# Side-chain choices in a minibinder for a bacterial DinB-like protein

A surface that mixes exposed hydrophobic side chains with charged groups and open loop backbone poses a chemical problem: a binder must cover the nonpolar parts without stranding the polar ones away from water. The site considered here, on a bacterial DinB-like domain-containing protein, is such a surface.

Target sequence: MSILTLESATFRTTDEILALVRGFDDCTLPRKEWTHAAHLTIALWHLLQFDWTESLIRVRRGIKRYNAAHGIVTTPTGGYHETLTRFWLRHVRAFLEDGRNEARSLVSLANDLVERSDKILPLDFYTRERLFSPEARAAWIEPDLRLLR

Starting minibinder, 66 residues: MSEFFRSLSPEQQRELLRRVGRDFGAYAALVEALRRALAAGRSDPFLTRAVVALYRRRYGPPPGAR

Folding the sequences together gives this model.
């Protein structure tokens, strides 16, 4: 195991994860801390508690509420992104459906998920043109490069 | 806060927490954090909702009559 793995871990304690999810829930999490890793962790947090349908509804509502509290407006080129939200939620669901993950700590799950979830992964499935289109932001659209299976 | 959790006896609350912490490694730290809050006389509606949601997802409705 690389010595850099421990020093570069996204989360060191469960309390760090709890602070993140609590700050998202009450909209006090600073915008600079609303990172890709934070998005993944929020998805993980919901999928541990709820099924797919309820998780999607709660995550969608939560992100929109968080954005509103921080003055982030959804436009054709920015703000809430439905296709990306659903892409990452599906990715995290698949990660959790691996039965070996039920025995792992929250910190271990979150760190492993972040390490396996390069921000550019959606570009294996979507061209940039399709992914960053207004249509993709507004609603789920199917990928144009590779099937999600 | 979950009215459901408050409707449980202290013994039922302890058993719910024990099952969640025992059966899921990911949940052990959440259960311990909630136990500490309760022991200190503090309410933690956020953690309570999370623990109850985890319990229901795995076990269905908590036992009331047993």
């Amino acid at each position: 195991m690389s010595i850099l793995t421990l020093e570069s871990a996204t989360f060191r304690t469960t309390d760090e994860i709890l602070a993140l999810v609590r700050g998202f829930d009450d909209c006090t999490l600073p915008r600079k801390e609303w990172t890709h890793a934070a998005h993944l962790t929020i998805a993980l947090w919901h999928l541990l508690q709820f099924d797919w349908t309820e998780s999607l509804i709660r995550v969608r509502r939560g992100i929109k509420r968080y954005n509103a509290a921080h003055g982030i407006v959804t436009t054709p080129t920015g703000g809430y992104h439905e296709t990306l939200t659903r892409f990452w939620l599906r990715h995290v669901r698949a990660f959790l459906e691996d039965g070996r993950n039920e025995a792992r700590s929250l910190v271990s799950l979150a760190n492993d998920l972040v390490e396996r979830s390069d921000k550019i992964l959606p570009l294996d499935f979507y061209t940039r043109e399709r992914l960053f289109s207004p249509e993709a932001r507004a609603a789920w659209i199917e990928p144009d490069l590779r099937l999600l299976r | 806060m979950s009215e459901f959790f408050r409707s449980l006896s202290p013994e039922q609350q302890r058993e719910l927490l024990r099952r969640v912490g025992r059966d899921f490694g990911a949940y052990a730290a959440l259960v311990e954090a909630l136990r500490r809050a309760l022991a200190a006389g503090r309410s933690d509606p956020f953690l309570t909702r999370a623990v109850v949601a985890l319990y229901r997802r795995r076990y269905g409705p908590p036992p009331g009559a047993r």

All structures and outcomes below were computed, and none was confirmed by experiment.

In the starting model, binder helix 3 lay against target Thr14, Leu18, Trp45 and Leu48 and reached the loop at Arg104. Helix 4 ran from target Val21 and Arg22, across Trp45, to Gln49 and Phe50. Each variant was made from, and compared with, the template, meaning the best design up to that point.

## Ala26→Gln and Phe46→Glu

The variant carrying Ala26→Gln in helix 3 and Phe46→Glu in helix 4 underperformed the starting design in silico and was set aside. Ala26 had formed a backbone hydrogen bond with target Arg104 and rested on Leu106, while Phe46 had covered target Val21, Arg22 and Trp45. The variant could not be placed reliably. A carboxylate was probably a poor replacement for the nonpolar ring, although the larger glutamine may also have contributed.

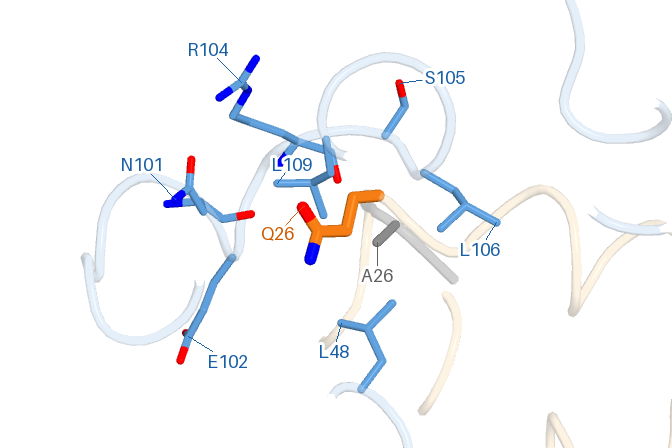
Ala26→Gln is overlaid on the template pose near target Arg104 and Leu106, with the old side chain gray, the new one orange and target residues blue. The close-ups each come from a single predicted structure, whose polar contacts are dashed; the text goes by what most predictions agree on, which may be fewer bonds.

## Phe46→Arg and Ala50→Ser

Combining Phe46→Arg with Ala50→Ser gave a predicted loss, leaving the template unchanged. The original residues, a turn apart on helix 4, had both touched target Trp45. No dependable pose emerged, but polar groups plausibly made poorer neighbors for its indole ring.

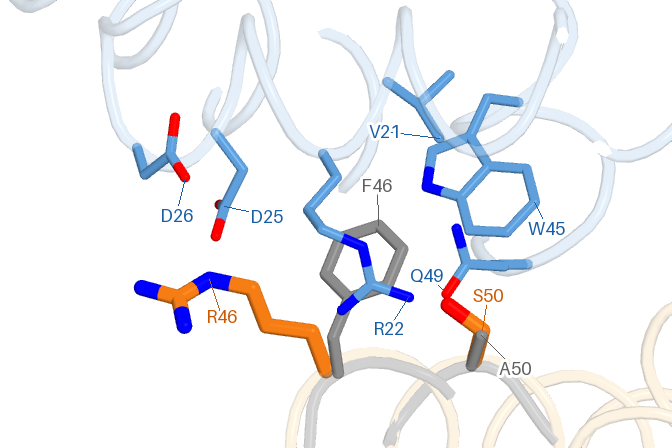
Phe46→Arg and Ala50→Ser are superimposed on the template pose beside target Val21, Arg22 and Trp45.

## Tyr27→Phe and Ala33→Glu

With Tyr27→Phe and Ala33→Glu, both in helix 3, the binder was predicted to bind far better, and it became the template. Tyr27 had contacted target Leu48, whereas Phe27 reached Trp45 as well. Ala33 had lacked a steady partner, and Glu33 sat near the like charge of target Asp15. Binder Leu30 also lost contact with target Leu18, as did binder Ala53 with target Gln49.

Removing the hydroxyl may have suited the nonpolar surroundings of position 27. The other changes looked unfavorable, however, so the contacts explained the gain only in part.

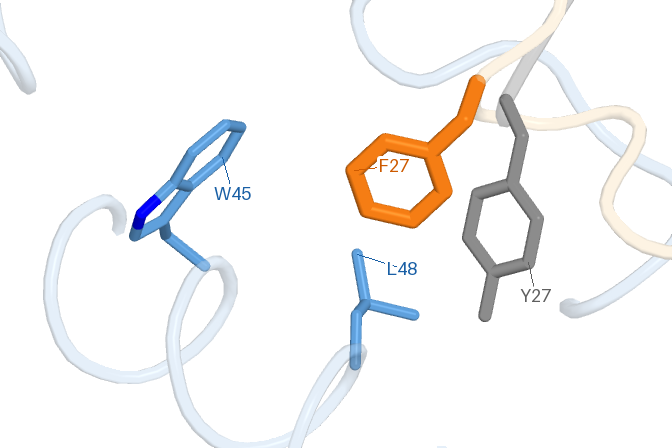
Tyr27→Phe is shown with target Trp45 and Leu48.

## Leu47→Glu and Ala50→Gly

A large predicted loss followed Leu47→Glu and Ala50→Gly in helix 4, and neither was kept. Binder Leu47 had only grazed target Leu18 and Arg22, while Ala50 had rested on target Trp45. The new pose was uncertain. Glutamate would bring charge to the edge of a hydrophobic patch, and glycine both removes a methyl group and tends to destabilize helices, so either could have been responsible.

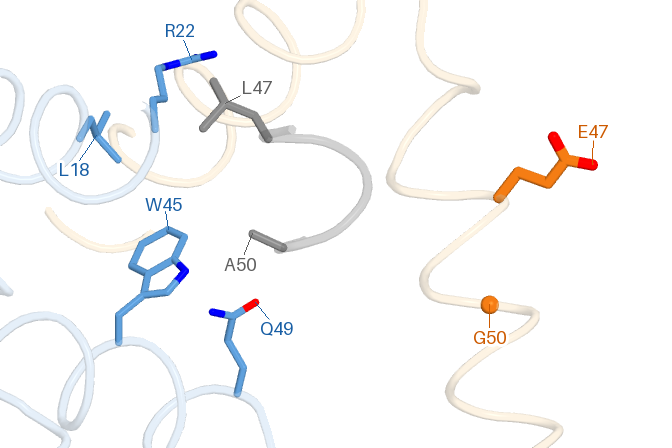
Leu47→Glu and Ala50→Gly are laid onto the template pose near target Leu18, Arg22 and Trp45.

## Ala53→Arg and Arg57→Glu

The helix 4 pair Ala53→Arg and Arg57→Glu greatly underperformed in silico and was dropped. Ala53 had sat against target Phe50, and Arg57 had hydrogen-bonded to the backbone of target Leu48. The variant had no trustworthy pose, but a glutamate carboxylate cannot donate a hydrogen bond to a backbone carbonyl, and arginine may have crowded the space that alanine had filled.

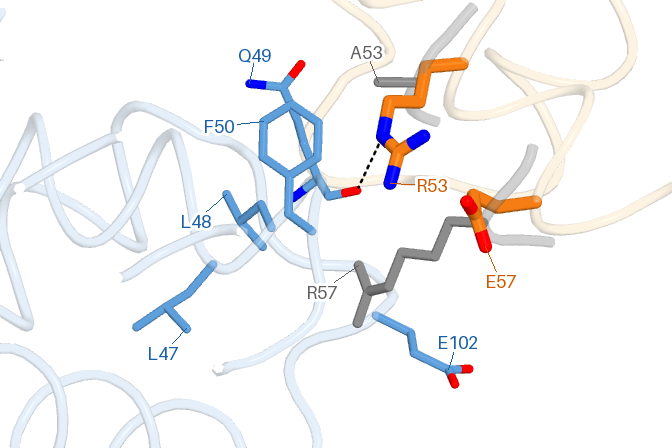
Ala53→Arg and Arg57→Glu appear with target Leu48, Gln49, Phe50 and Glu102.

## Ala26→Gly and Leu30→Arg

Introducing Ala26→Gly and Leu30→Arg into helix 3 produced a large predicted loss, so the template stood. Ala26 had made backbone hydrogen bonds with target Arg104 and Leu106, and Leu30 had leaned on target Trp45. The prediction did not settle on a pose. Glycine could in principle keep those bonds, but its flexibility may have loosened the helix, while arginine would have put charge into a nonpolar contact.

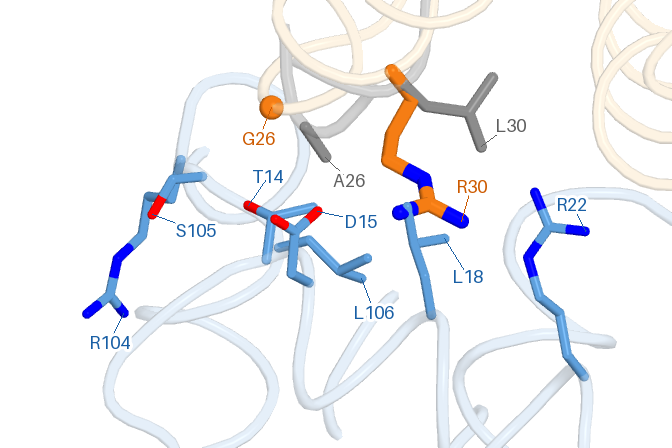
Leu30→Arg and Ala26→Gly are overlaid on the template pose with target Thr14, Leu18, Arg104 and Leu106.

## Glu33→Tyr and Arg57→His

The variant with Glu33→Tyr and Arg57→His was predicted to bind far worse and was not retained. Tyr33 removed the like charge near target Asp15 but found no steady partner. His57 exchanged the bond to the target Leu48 backbone for one to the Asp51 backbone and lay against Phe50. Binder Leu30 also gained contact with target Thr14. These contacts did not clearly explain the loss, although histidine lacks the reach and dependable charge of arginine.

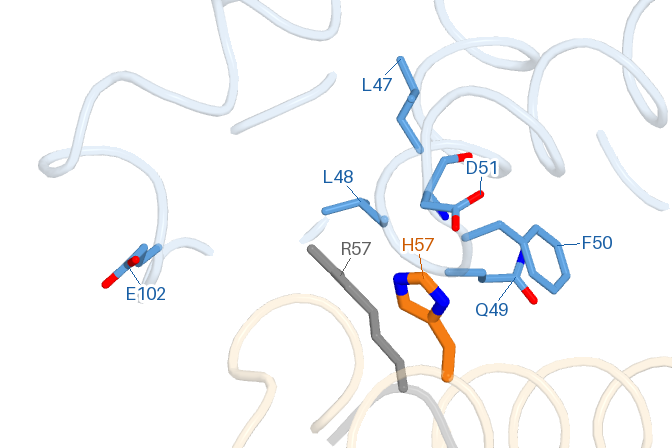
Arg57→His is shown among target Leu48, Phe50 and Asp51.

## Leu30→Arg and Arg57→Glu

Together, Leu30→Arg and Arg57→Glu underperformed by a wide margin in silico and were discarded. They removed the leucine on target Trp45 and the hydrogen-bond donor to the target Leu48 backbone, and no reliable pose remained. Each had already appeared in a losing pair, but neither had been tested alone, so their separate costs were unknown.

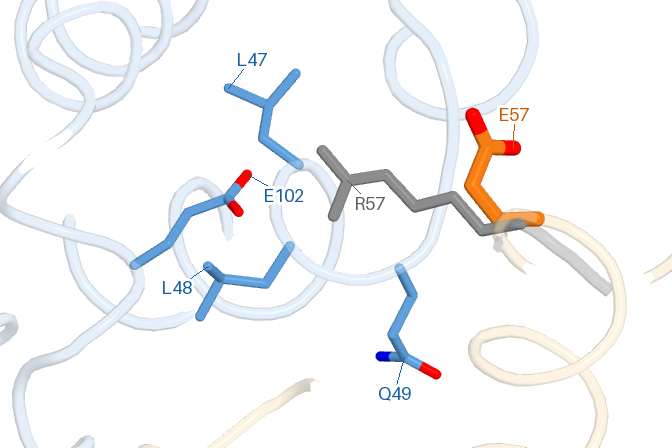
Arg57→Glu is placed on the template pose near target Leu48, Gln49 and Glu102.

## Phe46→Val and Ala53→Tyr

Phe46→Val with Ala53→Tyr brought a large predicted loss, and the template was kept. Phe46 had spanned target Val21, Arg22, Asp25 and Trp45, and Ala53 had met target Phe50. The variant's placement was unresolved. Valine, though hydrophobic, was probably too short to cover the same surface, while tyrosine may have been too bulky at position 53.

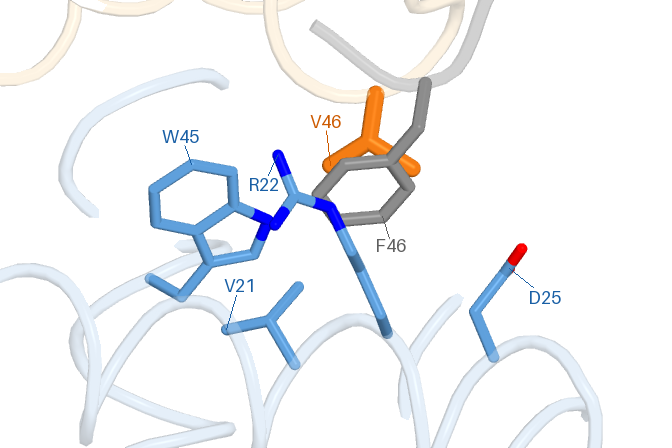
Phe46→Val is drawn with target Val21, Arg22, Asp25 and Trp45.

## Gly25→Pro and Glu33→Tyr

The helix 3 substitutions Gly25→Pro and Glu33→Tyr far outperformed the template in silico, and both were carried forward. Gly25 had only brushed target Arg104, whereas Pro25 nestled against Ala103. Tyr33 lightly touched target Arg22 and ended the like-charge pairing with Asp15, and binder Leu30 regained target Leu18.

Proline is often tolerated at the start of a helix and may have steadied the backbone facing the target loop. Because Glu33→Tyr had also occurred in a large loss, its partner substitution evidently mattered: Pro25 helped, His57 hurt, or both.

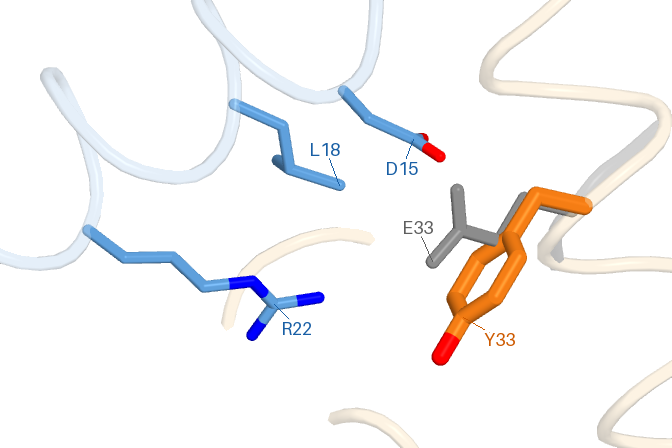
Glu33→Tyr appears beside target Asp15, Leu18 and Arg22.

## Phe27→Met and Leu54→Val

Phe27→Met in helix 3 and Leu54→Val in helix 4 yielded a predicted gain, making this variant the template. Met27 kept no steady contact where Phe27 had touched target Trp45 and Leu48, and Val54 met target Gln49 as leucine had. Binder Ala26 and Ala53 gained contacts with target Leu48 and Gln49, respectively. Ala26 lost its backbone bond to target Leu106, and binder Arg49 lost a salt bridge to target Asp25.

The slimmer side chains may have let the helices settle differently. Whichever substitution was responsible, an aromatic ring at position 27 was dispensable in the model.

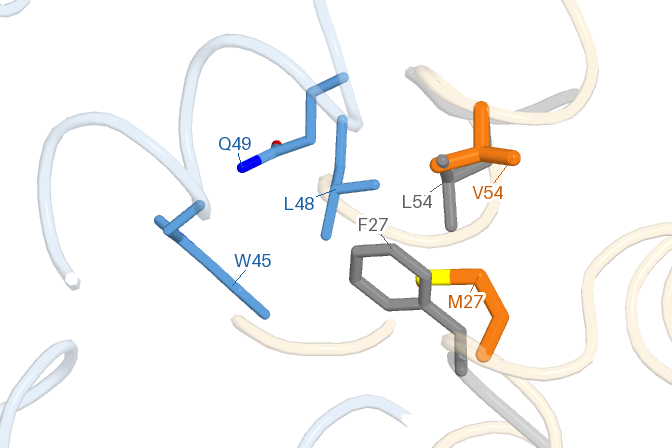
Leu54→Val and Phe27→Met are shown with target Trp45, Leu48 and Gln49.

## Phe46→Tyr and Ala53→Gln

After Phe46→Tyr and Ala53→Gln, the binder was predicted to bind far worse, and neither was adopted. Tyr46 kept the ring's contacts and added hydrogen bonds to target Asp25 and Trp45. Gln53 still met target Gln49 and Phe50, and binder Leu30 picked up target Thr14. The contacts alone therefore did not explain the loss. Burying a polar group costs its interactions with water, and the new bonds may not have repaid that cost.

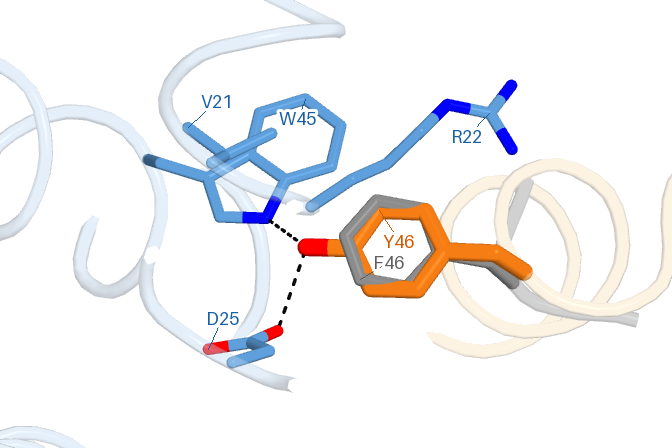
Phe46→Tyr is drawn against target Val21, Arg22, Asp25 and Trp45.

## Gly21→Ala and Phe46→Arg

Pairing Gly21→Ala in helix 2 with Phe46→Arg caused a large predicted loss, so the template remained. Binder position 21 had no steady target contact in either form. Arg46 made salt bridges with target Asp25 and Asp26, but it gave up Val21 and Trp45 and lay against the like charge of Arg22. Binder Leu47 lost target Leu18, while binder Leu30 gained target Thr14. The salt bridges apparently could not replace the aromatic packing.

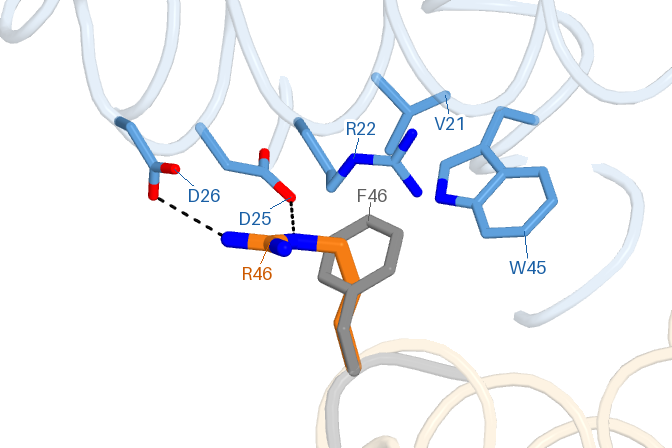
Phe46→Arg is shown among target Arg22, Asp25, Asp26 and Trp45.

## Ala26→Glu and Arg57→Asp

The variant bearing Ala26→Glu and Arg57→Asp underperformed heavily in silico and was set aside. In the template, Ala26 had touched target Leu48 and bonded to the Arg104 backbone, while Arg57 had lain on target Phe50 and bonded to the backbone of Leu47 and Phe50. The variant adopted a different pose. Glu26 paired with target Arg22, and Asp57 hydrogen-bonded to target Thr14, Ser105 and the backbone of Leu106 and Val107. This relocation suggested that the original arrangement accommodated one or both carboxylates poorly.

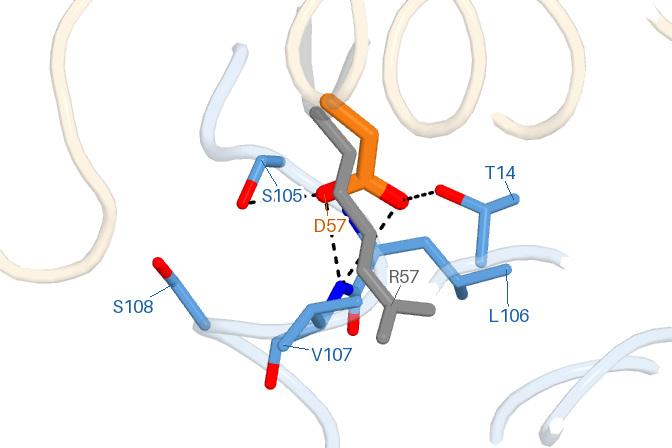
Arg57→Asp is shown near target Thr14, Ser105, Leu106 and Val107, with the template laid onto the new pose.

## Pro25→Glu and Val54→His

A large predicted loss accompanied Pro25→Glu and Val54→His, and both were dropped. Glu25 retained contact with target Ala103 and added Arg104. His54 traded packing against target Gln49 for a hydrogen bond to the Leu48 backbone. The loss of proline's rigidity, or of valine's compact nonpolar contact, may have outweighed these additions.

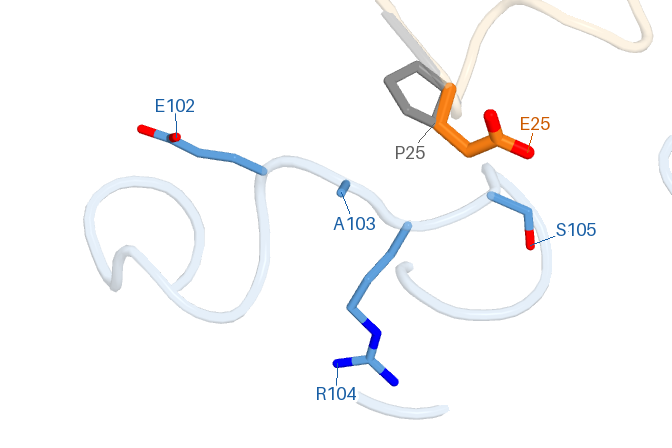
Pro25→Glu appears alongside target Glu102, Ala103 and Arg104.

## Ala29→Gln and Arg57→Ile

With Ala29→Gln in helix 3 and Arg57→Ile in helix 4, the design was predicted to bind worse and did not replace the template. Gln29 touched target Thr14 as alanine had, and binder Ala26 shifted from target Leu48 to Leu106. Ile57 lay against target Gln49 and Phe50, but its side chain could not hydrogen-bond to the target backbone, a plausible source of the loss.

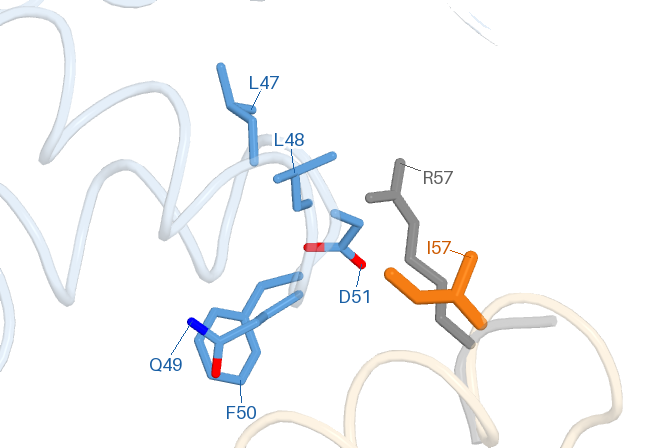
Arg57→Ile is drawn with target Leu47, Gln49 and Phe50.

## Ala26→Gly and Asp44→Ser

Ala26→Gly combined with Asp44→Ser greatly underperformed in silico and was not kept. Glycine removed the methyl group from a residue that had touched target Leu48, and serine removed the charge with which binder loop residue Asp44 had bridged to target Arg22. Without a credible pose, the loss could not be traced to either change.

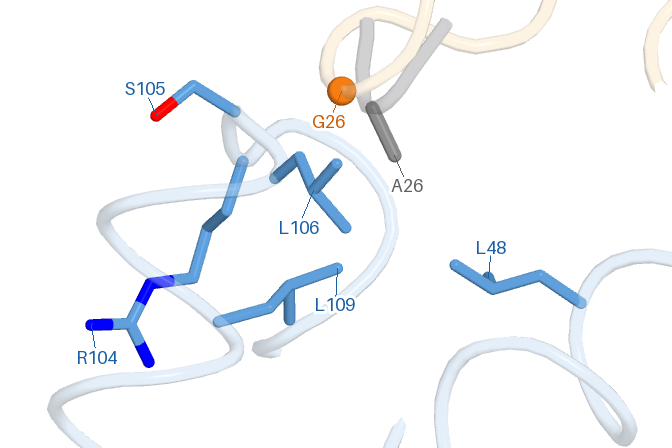
Ala26→Gly is overlaid on the template pose near target Leu48, Arg104 and Leu106.

## The resulting design

The best design was the template established by Phe27→Met and Leu54→Val. It differed from the start by Gly25→Pro, Tyr27→Met, Ala33→Tyr and Leu54→Val, had a confidently modelled interface, and was predicted to bind far better than the starting design.

Final sequence: MSEFFRSLSPEQQRELLRRVGRDFPAMAALVEYLRRALAAGRSDPFLTRAVVAVYRRRYGPPPGAR

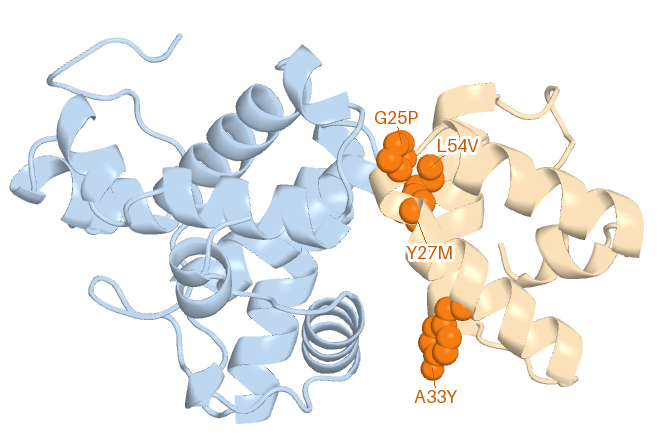
The whole final complex is shown with the target pale blue, the binder pale orange and the side chains that differ from the start as orange spheres.

## What the predictions favored

The predictions favored a nonpolar center, with binder Phe46 across target Val21, Arg22, Asp25 and Trp45, and binder Leu30, Leu47 and Tyr33 around target Leu18. Compact side chains completed the surface: Ala29 on target Thr14, and Ala50, Ala53 and Val54 along target Trp45, Gln49 and Phe50. Binder Pro25 and Ala26 suited the target loop at Ala103 and Arg104, while position 27 needed no ring. At the edges, the favored polar residues were binder Asp44, paired with target Arg22, and binder Arg57, a long donor reaching the target backbone at Leu47 and Phe50.

Because substitutions came in pairs, these individual preferences remained inferences. The predictions disfavored variants with charge at binder positions 30, 46 or 47, a smaller or hydroxylated replacement for Phe46, glycine at 26 or 50, larger side chains at 26 or 53, or any tested replacement for Arg57. Extra hydrogen bonds and salt bridges did not by themselves bring a predicted gain.